# Nanobody design against a Solirubrobacter LprI-domain protein

Target, the lysozyme inhibitor LprI N-terminal domain-containing protein from Solirubrobacter: MRWCALVLGLIVVGCGGPDREAFVREANTACRDRAAGQEALGALPTDELLDASTKLYEQELARLKALEPPEKDRAAHARWVRANAEVVEAWRRYAADADSRAARERVLVRFDRAAELAGELGLSQCDG

Starting nanobody (numbered sequentially, not by an antibody scheme): QVQLVESGGGLVQAGGSLRLSCAASGRTKIISANGWFRQAPGKEREFVAAIRKDDGSTYYADSVKGRFTISRDNAKNTVYLQMNSLKPEDTAVYYCAASFFDSLDYGSEGIYDYWGQGTQVTVSS

Predicted complex (target, then binder):
């Protein structure tokens, strides 16, 4: 049987990758968990904040890499994962040099880029 | 990607009151804390007040405790500074600021990532 799924009650034969609704749900869950983890830290001295934040973003990145987007979203997902890897690297550099305003600004720039790409993917918990 | 605009400054007599506003626009969801700073002529900019977005905790410089109140309207993305019992030494340009980080160092300019252009407050004797 070589059918792709048709709407309206046809027997479903998968024609592509994972369901977009599952991809969006799982992506938003990863981002929401990172945001909740950051909120749960509360206010900390700067050095402790930087270390804890780096770990949260590393954990998030690992989850984003493990997501399985539908075929049509694979390129956009890959760009978004790369942008999030750059966020993690920016956090690591800032944690290594907490007095650097340039390192701090790079975190913000990389975060904005990752958020923009998340918005293009429709990931409402990841775009800001 | 966050813009801050202050308003509400002006000339007021000693003992009077003013309310400053700071409207935020852009990617405001990333803001973790807001602050007010001021700079009097010939002086370094100094901390006035801060408010934490998540739980509304407030922090004040000793010179303004009991006279100034910081508050935040989350629906409007606007921070306020209510200034009562104003004194001539409160004369300054007042700046609002916002931080991406939720750091305990609220009095340090270095934790604030976004700044407004400032609004003049003049208190006459």
């Amino acid at each position: 049987m070589r059918w792709c799924a048709l709407v309206l009650g046809l027997i479903v034969v998968g024609c592509g990758g994972p369901d977009r609704e599952a991809f969006v749900r799982e992506a938003n869950t990863a981002c929401r968990d990172r945001a909740a983890g950051q909120e749960a830290l509360g206010a900390l001295p700067t050095d402790e904040l930087l270390d804890a934040s780096t770990k949260l973003y590393e954990q998030e990145l690992a989850r984003l890499k493990a997501l399985e987007p539908p075929e049509k979203d694979r390129a956009a997902h890959a760009r978004w994962v790369r942008a999030n890897a750059e966020v993690v690297e920016a956090w690591r550099r800032y944690a290594a040099d907490a007095d650097s305003r340039a390192a701090r600004e790079r975190v913000l720039v990389r975060f904005d880029r990752a958020a923009e790409l998340a918005g293009e993917l429709g990931l409402s918990q990841c775009d800001g | 990607q966050v813009q801050l605009v202050e308003s509400g400054g002006g000339l007021v007599q000693a003992g009077g009151s003013l309310r400053l506003s700071c409207a935020a626009s852009g990617r405001t969801k990333i803001i973790s804390a807001n602050g007010w700073f001021r700079q009097a002529p010939g002086k370094e900019r100094e901390f006035v007040a801060a408010i934490r977005k998540d739980d509304g905790s407030t922090y004040y410089a000793d010179s303004v405790k009991g006279r100034f109140t910081i508050s935040r309207d989350n629906a409007k993305n606007t921070v306020y500074l209510q200034m009562n019992s104003l004194k001539p030494e409160d004369t300054a340009v007042y700046y609002c600021a916002a931080s991406f980080f939720d750091s305990l160092d609220y009095g340090s300019e270095g934790i604030y990532d976004y700044w407004g252009q400032g609004t003049q407050v003049t208190v006459s004797s």

None of these binders was made or assayed, and all structures and binding effects are predictions.

## CDR3 and CDR1 contacts

Step 1 introduced Gly110His in the binder's CDR3, where the glycine only grazed target Arg101 and Arg104. According to the prediction, the variant bound about as well as the starting design, which remained the baseline. The histidine made equally little contact, suggesting room for a side chain but little for it to do. Binder Arg27 lost its hydrogen bond to the backbone of target Asp127.

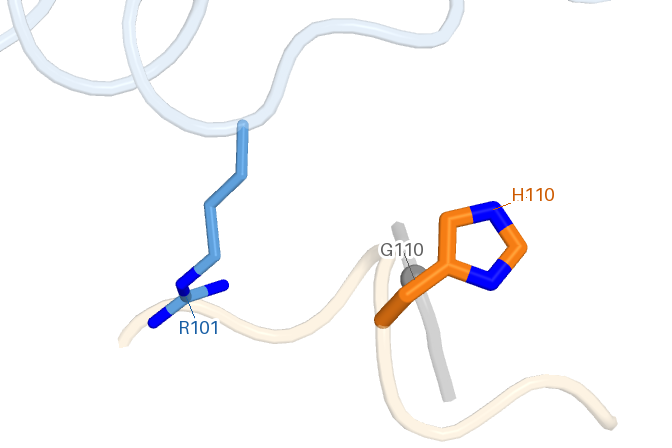
Gly110His beside target Arg101, with the old residue gray, the new one orange and target residues blue. These views use one predicted model apiece and draw its polar contacts as dashes; the text counts only contacts that most of the models share.

Step 2 combined Arg27Ala, Phe100Thr and Ser103Lys. Arg27, in CDR1, had hydrogen-bonded to the backbone of target Asp127. In CDR3, Phe100 had rested on target Leu108 and Phe111, and Ser103 had hydrogen-bonded to target Thr46. The trio seemed to hurt predicted binding badly and was dropped. No reliable complex emerged, and the cost could not be divided among the mutations.

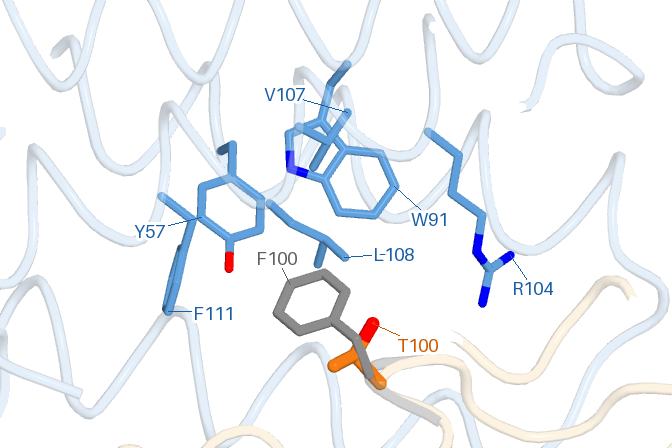
Phe100Thr, laid onto the earlier design's pose, near target Trp91, Leu108 and Phe111.

Step 3 tried Ile111Val at a CDR3 residue whose backbone hydrogen-bonded to target Arg104. The model suggested lower affinity than before, so the isoleucine stayed. The variant's placement was uncertain, and since valine offers the same backbone groups, the contacts did not explain the loss.

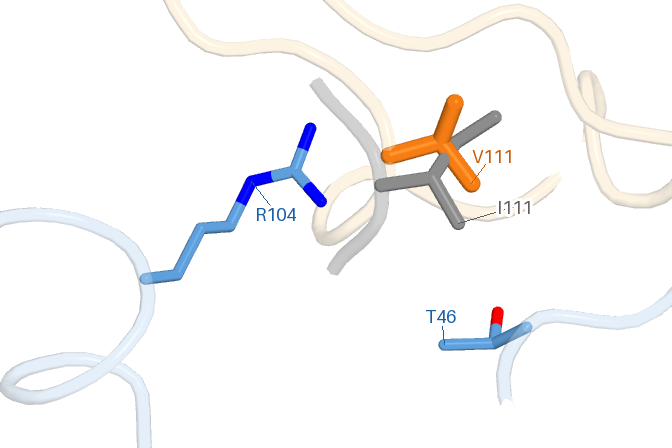
Ile111Val with target Thr46 and Arg104.

Step 4 made Ser99Thr, Asp102Met and Asp105Tyr, all in CDR3. Ser99 had brushed target Arg104, Asp102 had lain against target Ala43, and Asp105 had hydrogen-bonded to target Thr46. This variant was probably much looser than the baseline, by the prediction, and was discarded. It had no dependable pose. Larger, greasier side chains may have crowded the target loop around Ala43, though no mutation was isolated.

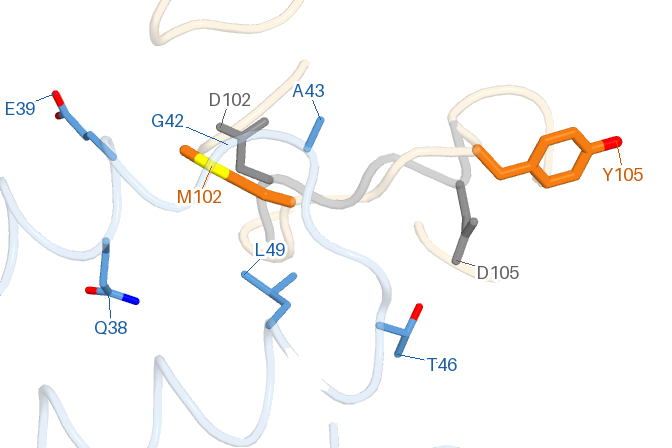
Asp102Met and Asp105Tyr near target Gly42, Ala43 and Thr46.

Step 5 tested Arg27Ser, at the residue that hydrogen-bonded to the backbone of target Asp127. The variant was predicted to bind worse than the baseline and was not kept. Its binding mode was unresolved. Serine probably lacked both the reach and the positive charge that suit this acidic part of the target.

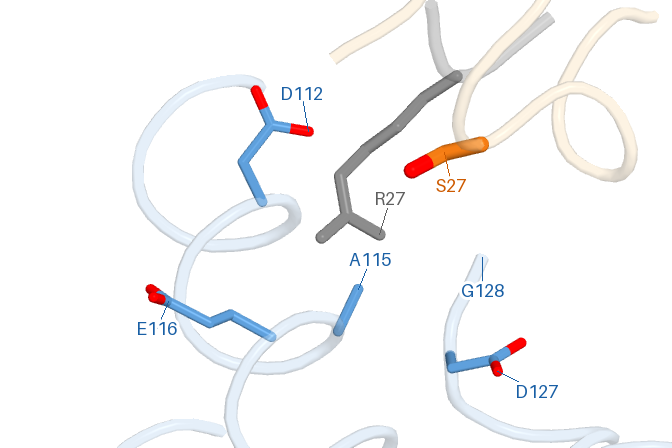
Arg27Ser near target Asp112, Glu116 and Asp127.

Step 6 made Phe100Ile, replacing the ring that lay against target Leu108 and Phe111. The mutation seemed to hurt modelled binding, and the baseline stood. The complex could not be placed with confidence. Isoleucine is also hydrophobic, so the site may need the size and flat face of an aromatic ring.

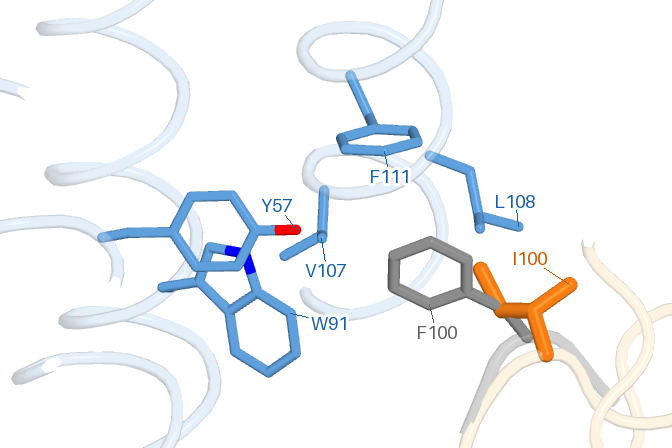
Phe100Ile among target Trp91, Val107, Leu108 and Phe111.

## Around target Glu39, Ala43 and Arg104

Step 7 combined Asp54Ser, Asp102Asn and Ile111Glu. Asp54, in CDR2, had pressed against target Glu39, putting like charges close together. Asp102 had touched target Ala43, and the backbone of Ile111 had bonded to target Arg104. The model suggested far higher affinity than before, and all three mutations entered the baseline.

Ser54 still touched target Glu39, now without the repulsion, and Asn102 hydrogen-bonded to the backbone of target Gly42. Glu111 kept the backbone bond to target Arg104 and added a salt bridge to it. Better charge matching was a plausible reason for the gain, but no single mutation could be credited. Elsewhere, the backbone of binder Gln1 bonded to target Asp112, and Arg27 settled against target Ala115 and Gly128. Phe100 lost contact with target Phe111, Phe101 with target Tyr94, and Ser103 with its hydrogen-bond partner, target Thr46.

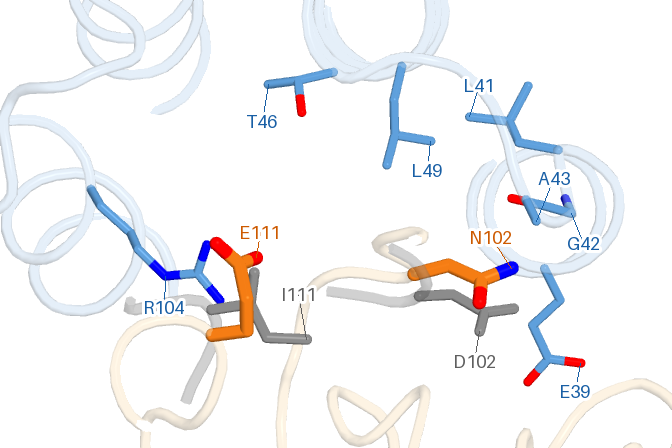
Asp102Asn and Ile111Glu with target Glu39, Gly42, Ala43 and Arg104.

Step 8 made Phe100Leu, Leu104Trp and Glu111Trp. Phe100 had sat against target Trp91, Arg104, Val107 and Leu108, and binder Leu104 against target Ala43, Leu44 and Pro45. Glu111 had held target Arg104 by both backbone and side chain. The prediction put this variant far looser than the baseline, and it was set aside. No trustworthy pose was found. The lost ring, the lost charge or the bulky tryptophans could each have contributed.

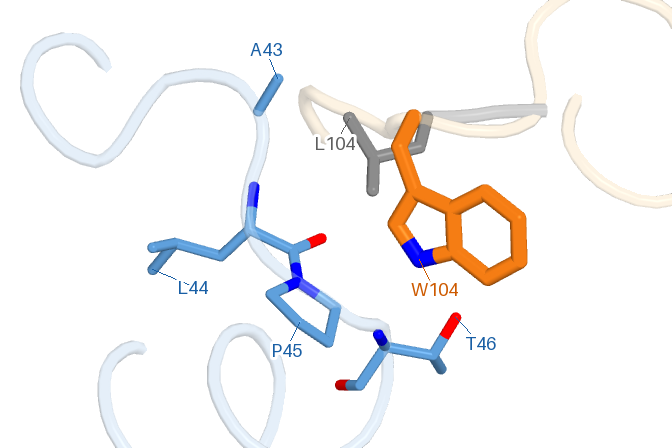
Leu104Trp beside target Ala43, Leu44, Pro45 and Thr46.

Step 9 tried Leu104Asp alone, at the CDR3 residue lying along target Ala43, Leu44 and Pro45. According to the prediction, the variant bound better, and it became the baseline. The aspartate only skimmed that loop and target Thr46 and Leu49. Meanwhile, Phe100 regained target Phe111, and Phe101 met target Tyr94 and Val107. Binder Lys29 lost a salt bridge to target Asp127, and Ser99 and Phe100 lost contacts with target Arg104. The benefit may have been indirect, with a compact polar residue letting both rings seat better.

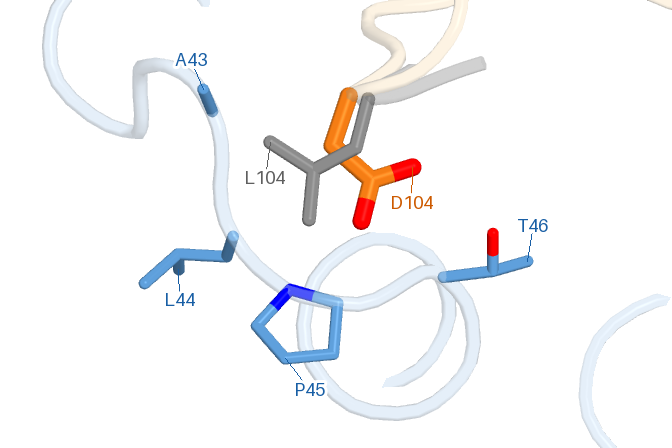
Leu104Asp beside target Ala43, Leu44, Pro45 and Thr46.

## The aromatic patch and the target's C-terminus

Step 10 introduced Phe101Lys in CDR3, where the ring had nestled among target Trp91, Tyr94, Arg104, Val107 and Leu108. It seemed to hurt predicted binding severely and was rejected. The model gave no settled complex. Lysine would probably have put a charge into a largely nonpolar patch, next to the target's positive Arg104.

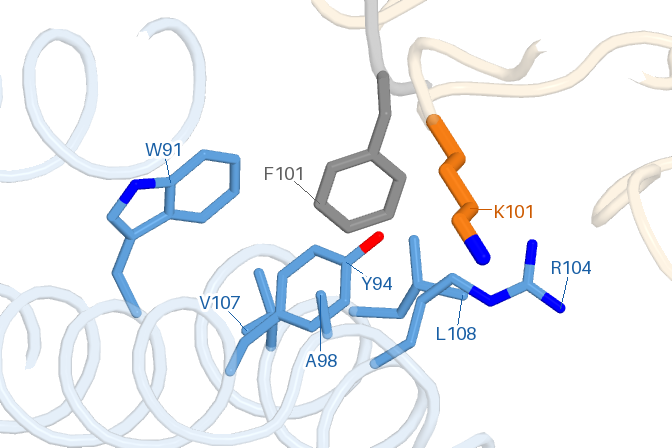
Phe101Lys among target Trp91, Tyr94, Arg104, Val107 and Leu108.

Step 11 combined Lys29Asn, Ser54His and Ser103Trp. Lys29, in CDR1, had hydrogen-bonded to the backbone of target Ser124 and touched target Gly128. Ser54 had contacted target Glu39, while Ser103 had scarcely reached target Ala43 and Leu49. The model suggested much lower affinity, so the baseline was unchanged. Without a reliable pose, the shorter reach at binder position 29 could not be separated from the added bulk at the other sites.

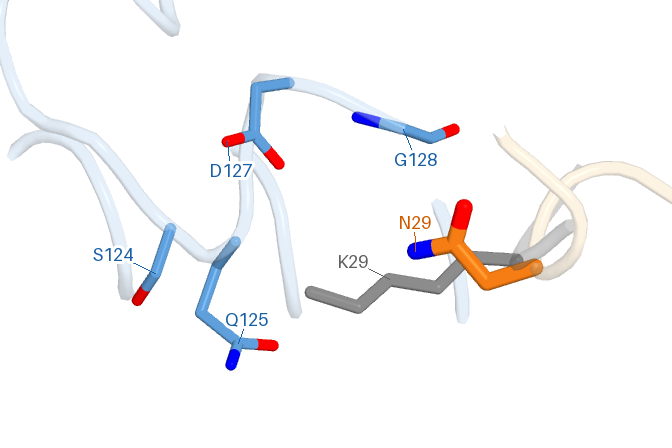
Lys29Asn near target Ser124, Gln125, Asp127 and Gly128.

Step 12 made Phe101Pro, again replacing the ring that contacted target Trp91, Tyr94, Arg104, Val107 and Leu108. The variant was predicted to be much looser than the baseline and was dropped. Its position on the target was uncertain. Proline covers little surface and restricts the backbone, which probably suited the otherwise unchanged loop poorly.

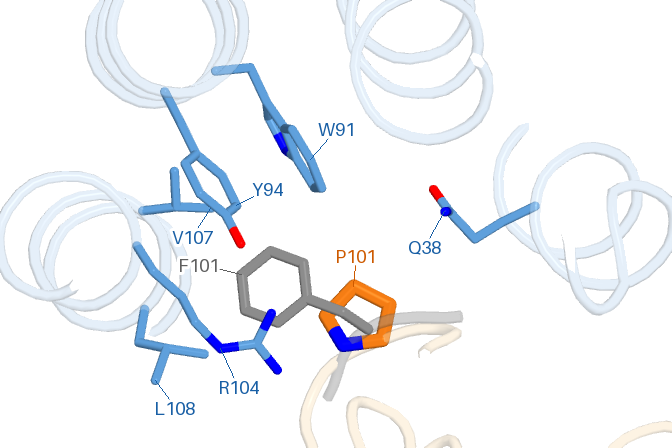
Phe101Pro near target Trp91, Tyr94, Val107 and Leu108.

Step 13 made Arg27Asp, Ser54Thr and Asp113Gly. By now Arg27 formed a salt bridge with target Asp112, besides its contacts with target Ala115, Asp127 and Gly128. Ser54 touched target Glu39, and Asp113, in CDR3, paired with target Arg104 and leaned on target Leu108. According to the prediction, the variant bound far worse, and it was not kept. No convincing complex formed. Losing the charge pairs and placing an acid among target acids were likely causes, though neither was isolated.

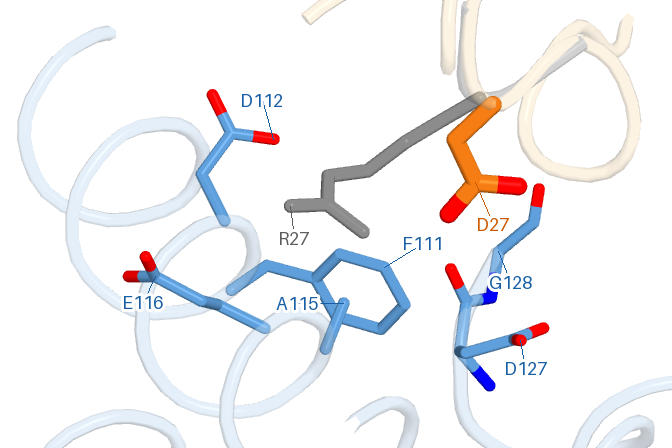
Arg27Asp, laid onto the earlier design's pose, near target Asp112, Glu116 and Asp127.

## The target's Ala43 loop and the arginines facing CDR3

Step 14 tested Asp104Glu, where the binder's aspartate had lightly touched target Ala43 to Thr46 and Leu49. The mutation seemed to hurt computed binding greatly, so the aspartate stayed. Glutamate lay more firmly against target Ala43 and Leu44. Ser99 and Phe100 regained target Arg104, and Phe101 reached target Leu49. However, Phe100 lost target Phe111, and Phe101 lost target Val107 and Leu108. The charge was unchanged, so the extra length probably unseated the rings, partly reversing the changes of step 9.

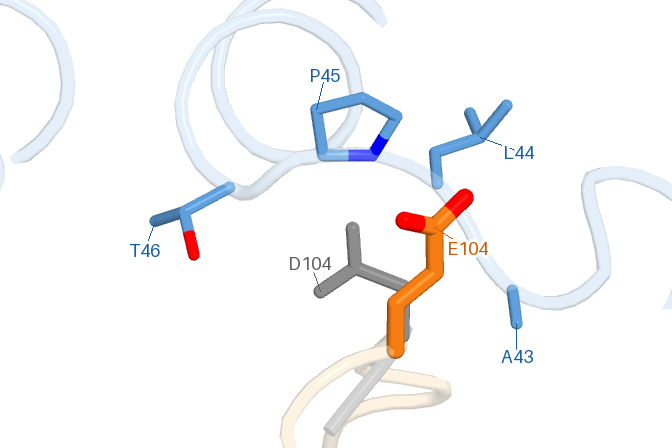
Asp104Glu beside target Ala43, Leu44, Pro45 and Thr46.

Step 15 combined Arg27Ile, Asp104Gln and Asp113Asn. Arg27 and Asp113 had formed salt bridges with target Asp112 and Arg104, respectively, and Asp104 had grazed the target's Ala43 loop. The model suggested far lower affinity, and the variant was discarded. It lacked a dependable pose. Asparagine keeps the shape of aspartate but cannot form a salt bridge, and neither can isoleucine, though lengthening binder residue 104 may also have mattered.

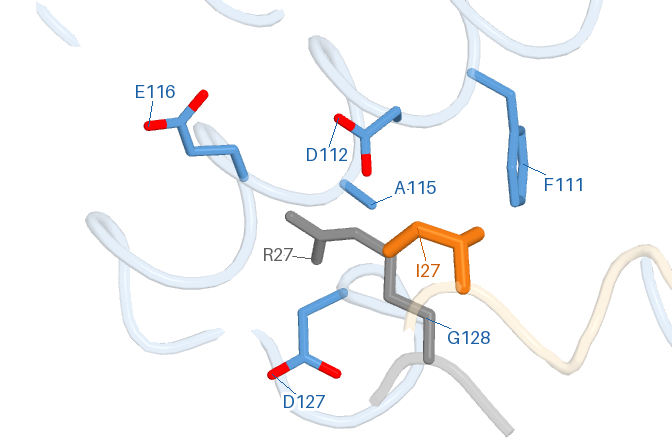
Arg27Ile near target Asp112, Ala115, Asp127 and Gly128.

Step 16 made Thr28Ile, Ser54Asp and Gly110Asn. Thr28, in CDR1, had brushed target Gly128, Ser54 had touched target Glu39, and the backbone of Gly110 had hydrogen-bonded to target Arg101. The variant was probably indistinguishable from the baseline in predicted binding and did not replace it. Each new residue kept its predecessor's contact. Binder Gln1 gained a hydrogen bond to target Asp112, and Asp104 settled against target Leu44. The harmless return of Asp54 hinted that serine there was not the main source of the gain in step 7, unless the other mutations compensated.

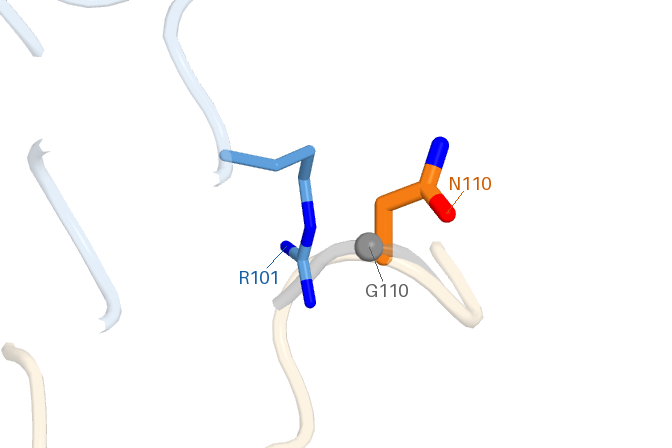
Gly110Asn beside target Arg101.

Step 17 combined Ser54Gly, Phe100Leu and Asp104Gln. Ser54 had contacted target Glu39, Phe100 had spanned target Trp91, Leu108 and Phe111, and Asp104 had skimmed the target's Ala43 loop. According to the prediction, the variant bound far worse than the baseline, which was retained. Gln104 hydrogen-bonded to the backbone of target Ala43 and Leu44 and touched target Pro45. But Leu100 kept only target Leu108, and Gly54 hardly reached target Glu39. Binder Ile30 also lost target Phe111, and Gln1 lost its backbone bond to target Asp112. As in step 14, closer contact with the loop apparently could not offset poorer hydrophobic packing.

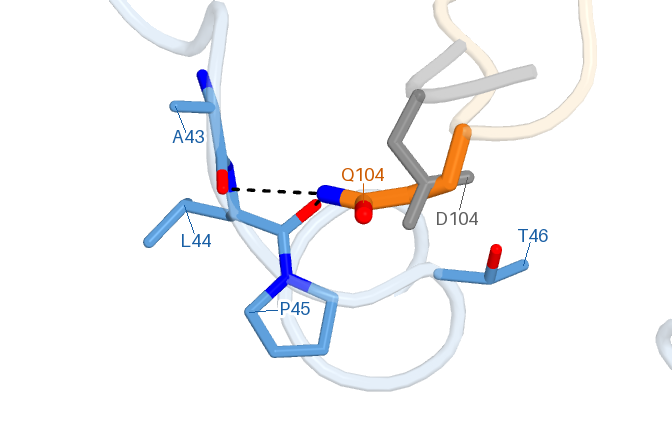
Asp104Gln beside target Ala43, Leu44, Pro45 and Thr46.

Step 18 made Ser99Gly, Phe101Pro and Glu111Gly. Ser99 had grazed target Arg104, Phe101 had filled the patch around target Trp91 and Tyr94, and Glu111 had bonded to target Arg104 through backbone and side chain. The set seemed neutral for predicted binding, and the baseline stayed.

The binder shifted on the target. Gly99 still grazed target Arg104, Gly111 kept only the backbone bond, and Pro101 made slight contact with target Leu49 and Arg104. Arg27 traded its salt bridge and hydrogen bond for packing against target Asp112 and Glu116. Lys29 released target Ser124, while Thr28 formed a backbone bond with target Gly128. The glycines may have let the loop accommodate a proline that was so costly alone, but the contacts did not explain the tie.

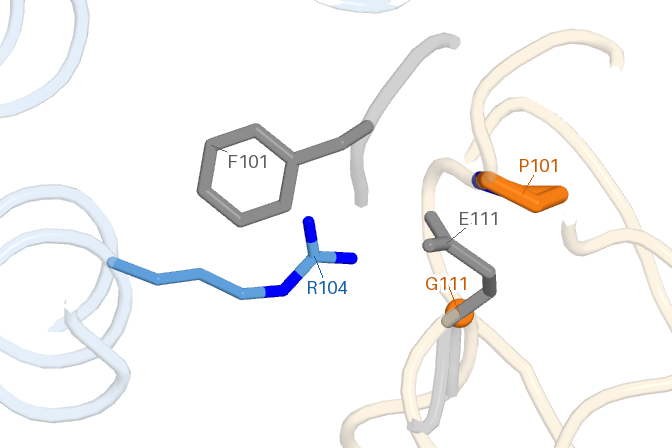
Phe101Pro and Glu111Gly near target Arg104, with the old binder laid onto the new pose.

## The resulting interface

The best design came from step 9 and carried Asp54Ser, Asp102Asn, Leu104Asp and Ile111Glu. It was predicted to bind far better than the starting nanobody, with a confidently modelled interface.

Final sequence: QVQLVESGGGLVQAGGSLRLSCAASGRTKIISANGWFRQAPGKEREFVAAIRKSDGSTYYADSVKGRFTISRDNAKNTVYLQMNSLKPEDTAVYYCAASFFNSDDYGSEGEYDYWGQGTQVTVSS

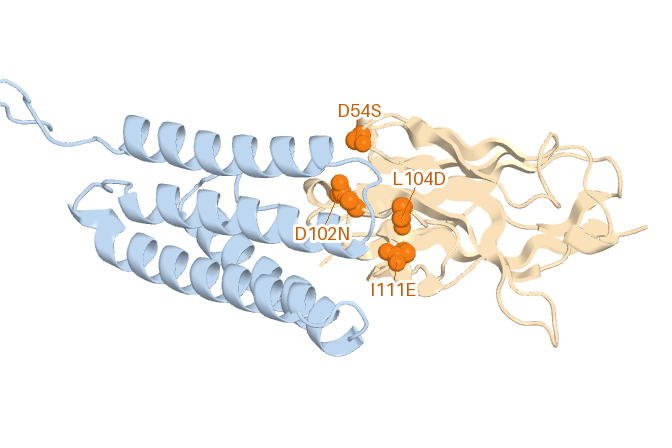
The final complex, with the target pale blue, the binder pale orange and side chains that differ from the start as orange spheres.

The predictions favored aromatic rings at binder positions 100 and 101, covering target Trp91, Tyr94, Val107, Leu108 and Phe111, with binder Ile30 also against target Phe111. Every lone replacement of either phenylalanine lowered predicted affinity. Proline at 101 was tolerated only alongside two new glycines and a shifted pose.

Around this core, they favored complementary charges. Binder Glu111 and Asp113 paired with target Arg104, although neither was tested alone. Binder Arg27 reached target Asp112 and Asp127, and Lys29 bonded to the backbone of target Ser124.

Beside the target's Ala43 loop, they favored compact polar residues: aspartate at binder position 104 and, less certainly, asparagine at 102, which in the final design bonded to the backbone of target Gln38 and touched target Leu49. Binder positions 28 and 110 appeared permissive, and 54 accepted serine or aspartate. The predictions argued against giving up Arg27, putting a charge at 101, or lengthening residue 104 to gain loop contacts at the expense of the aromatic core.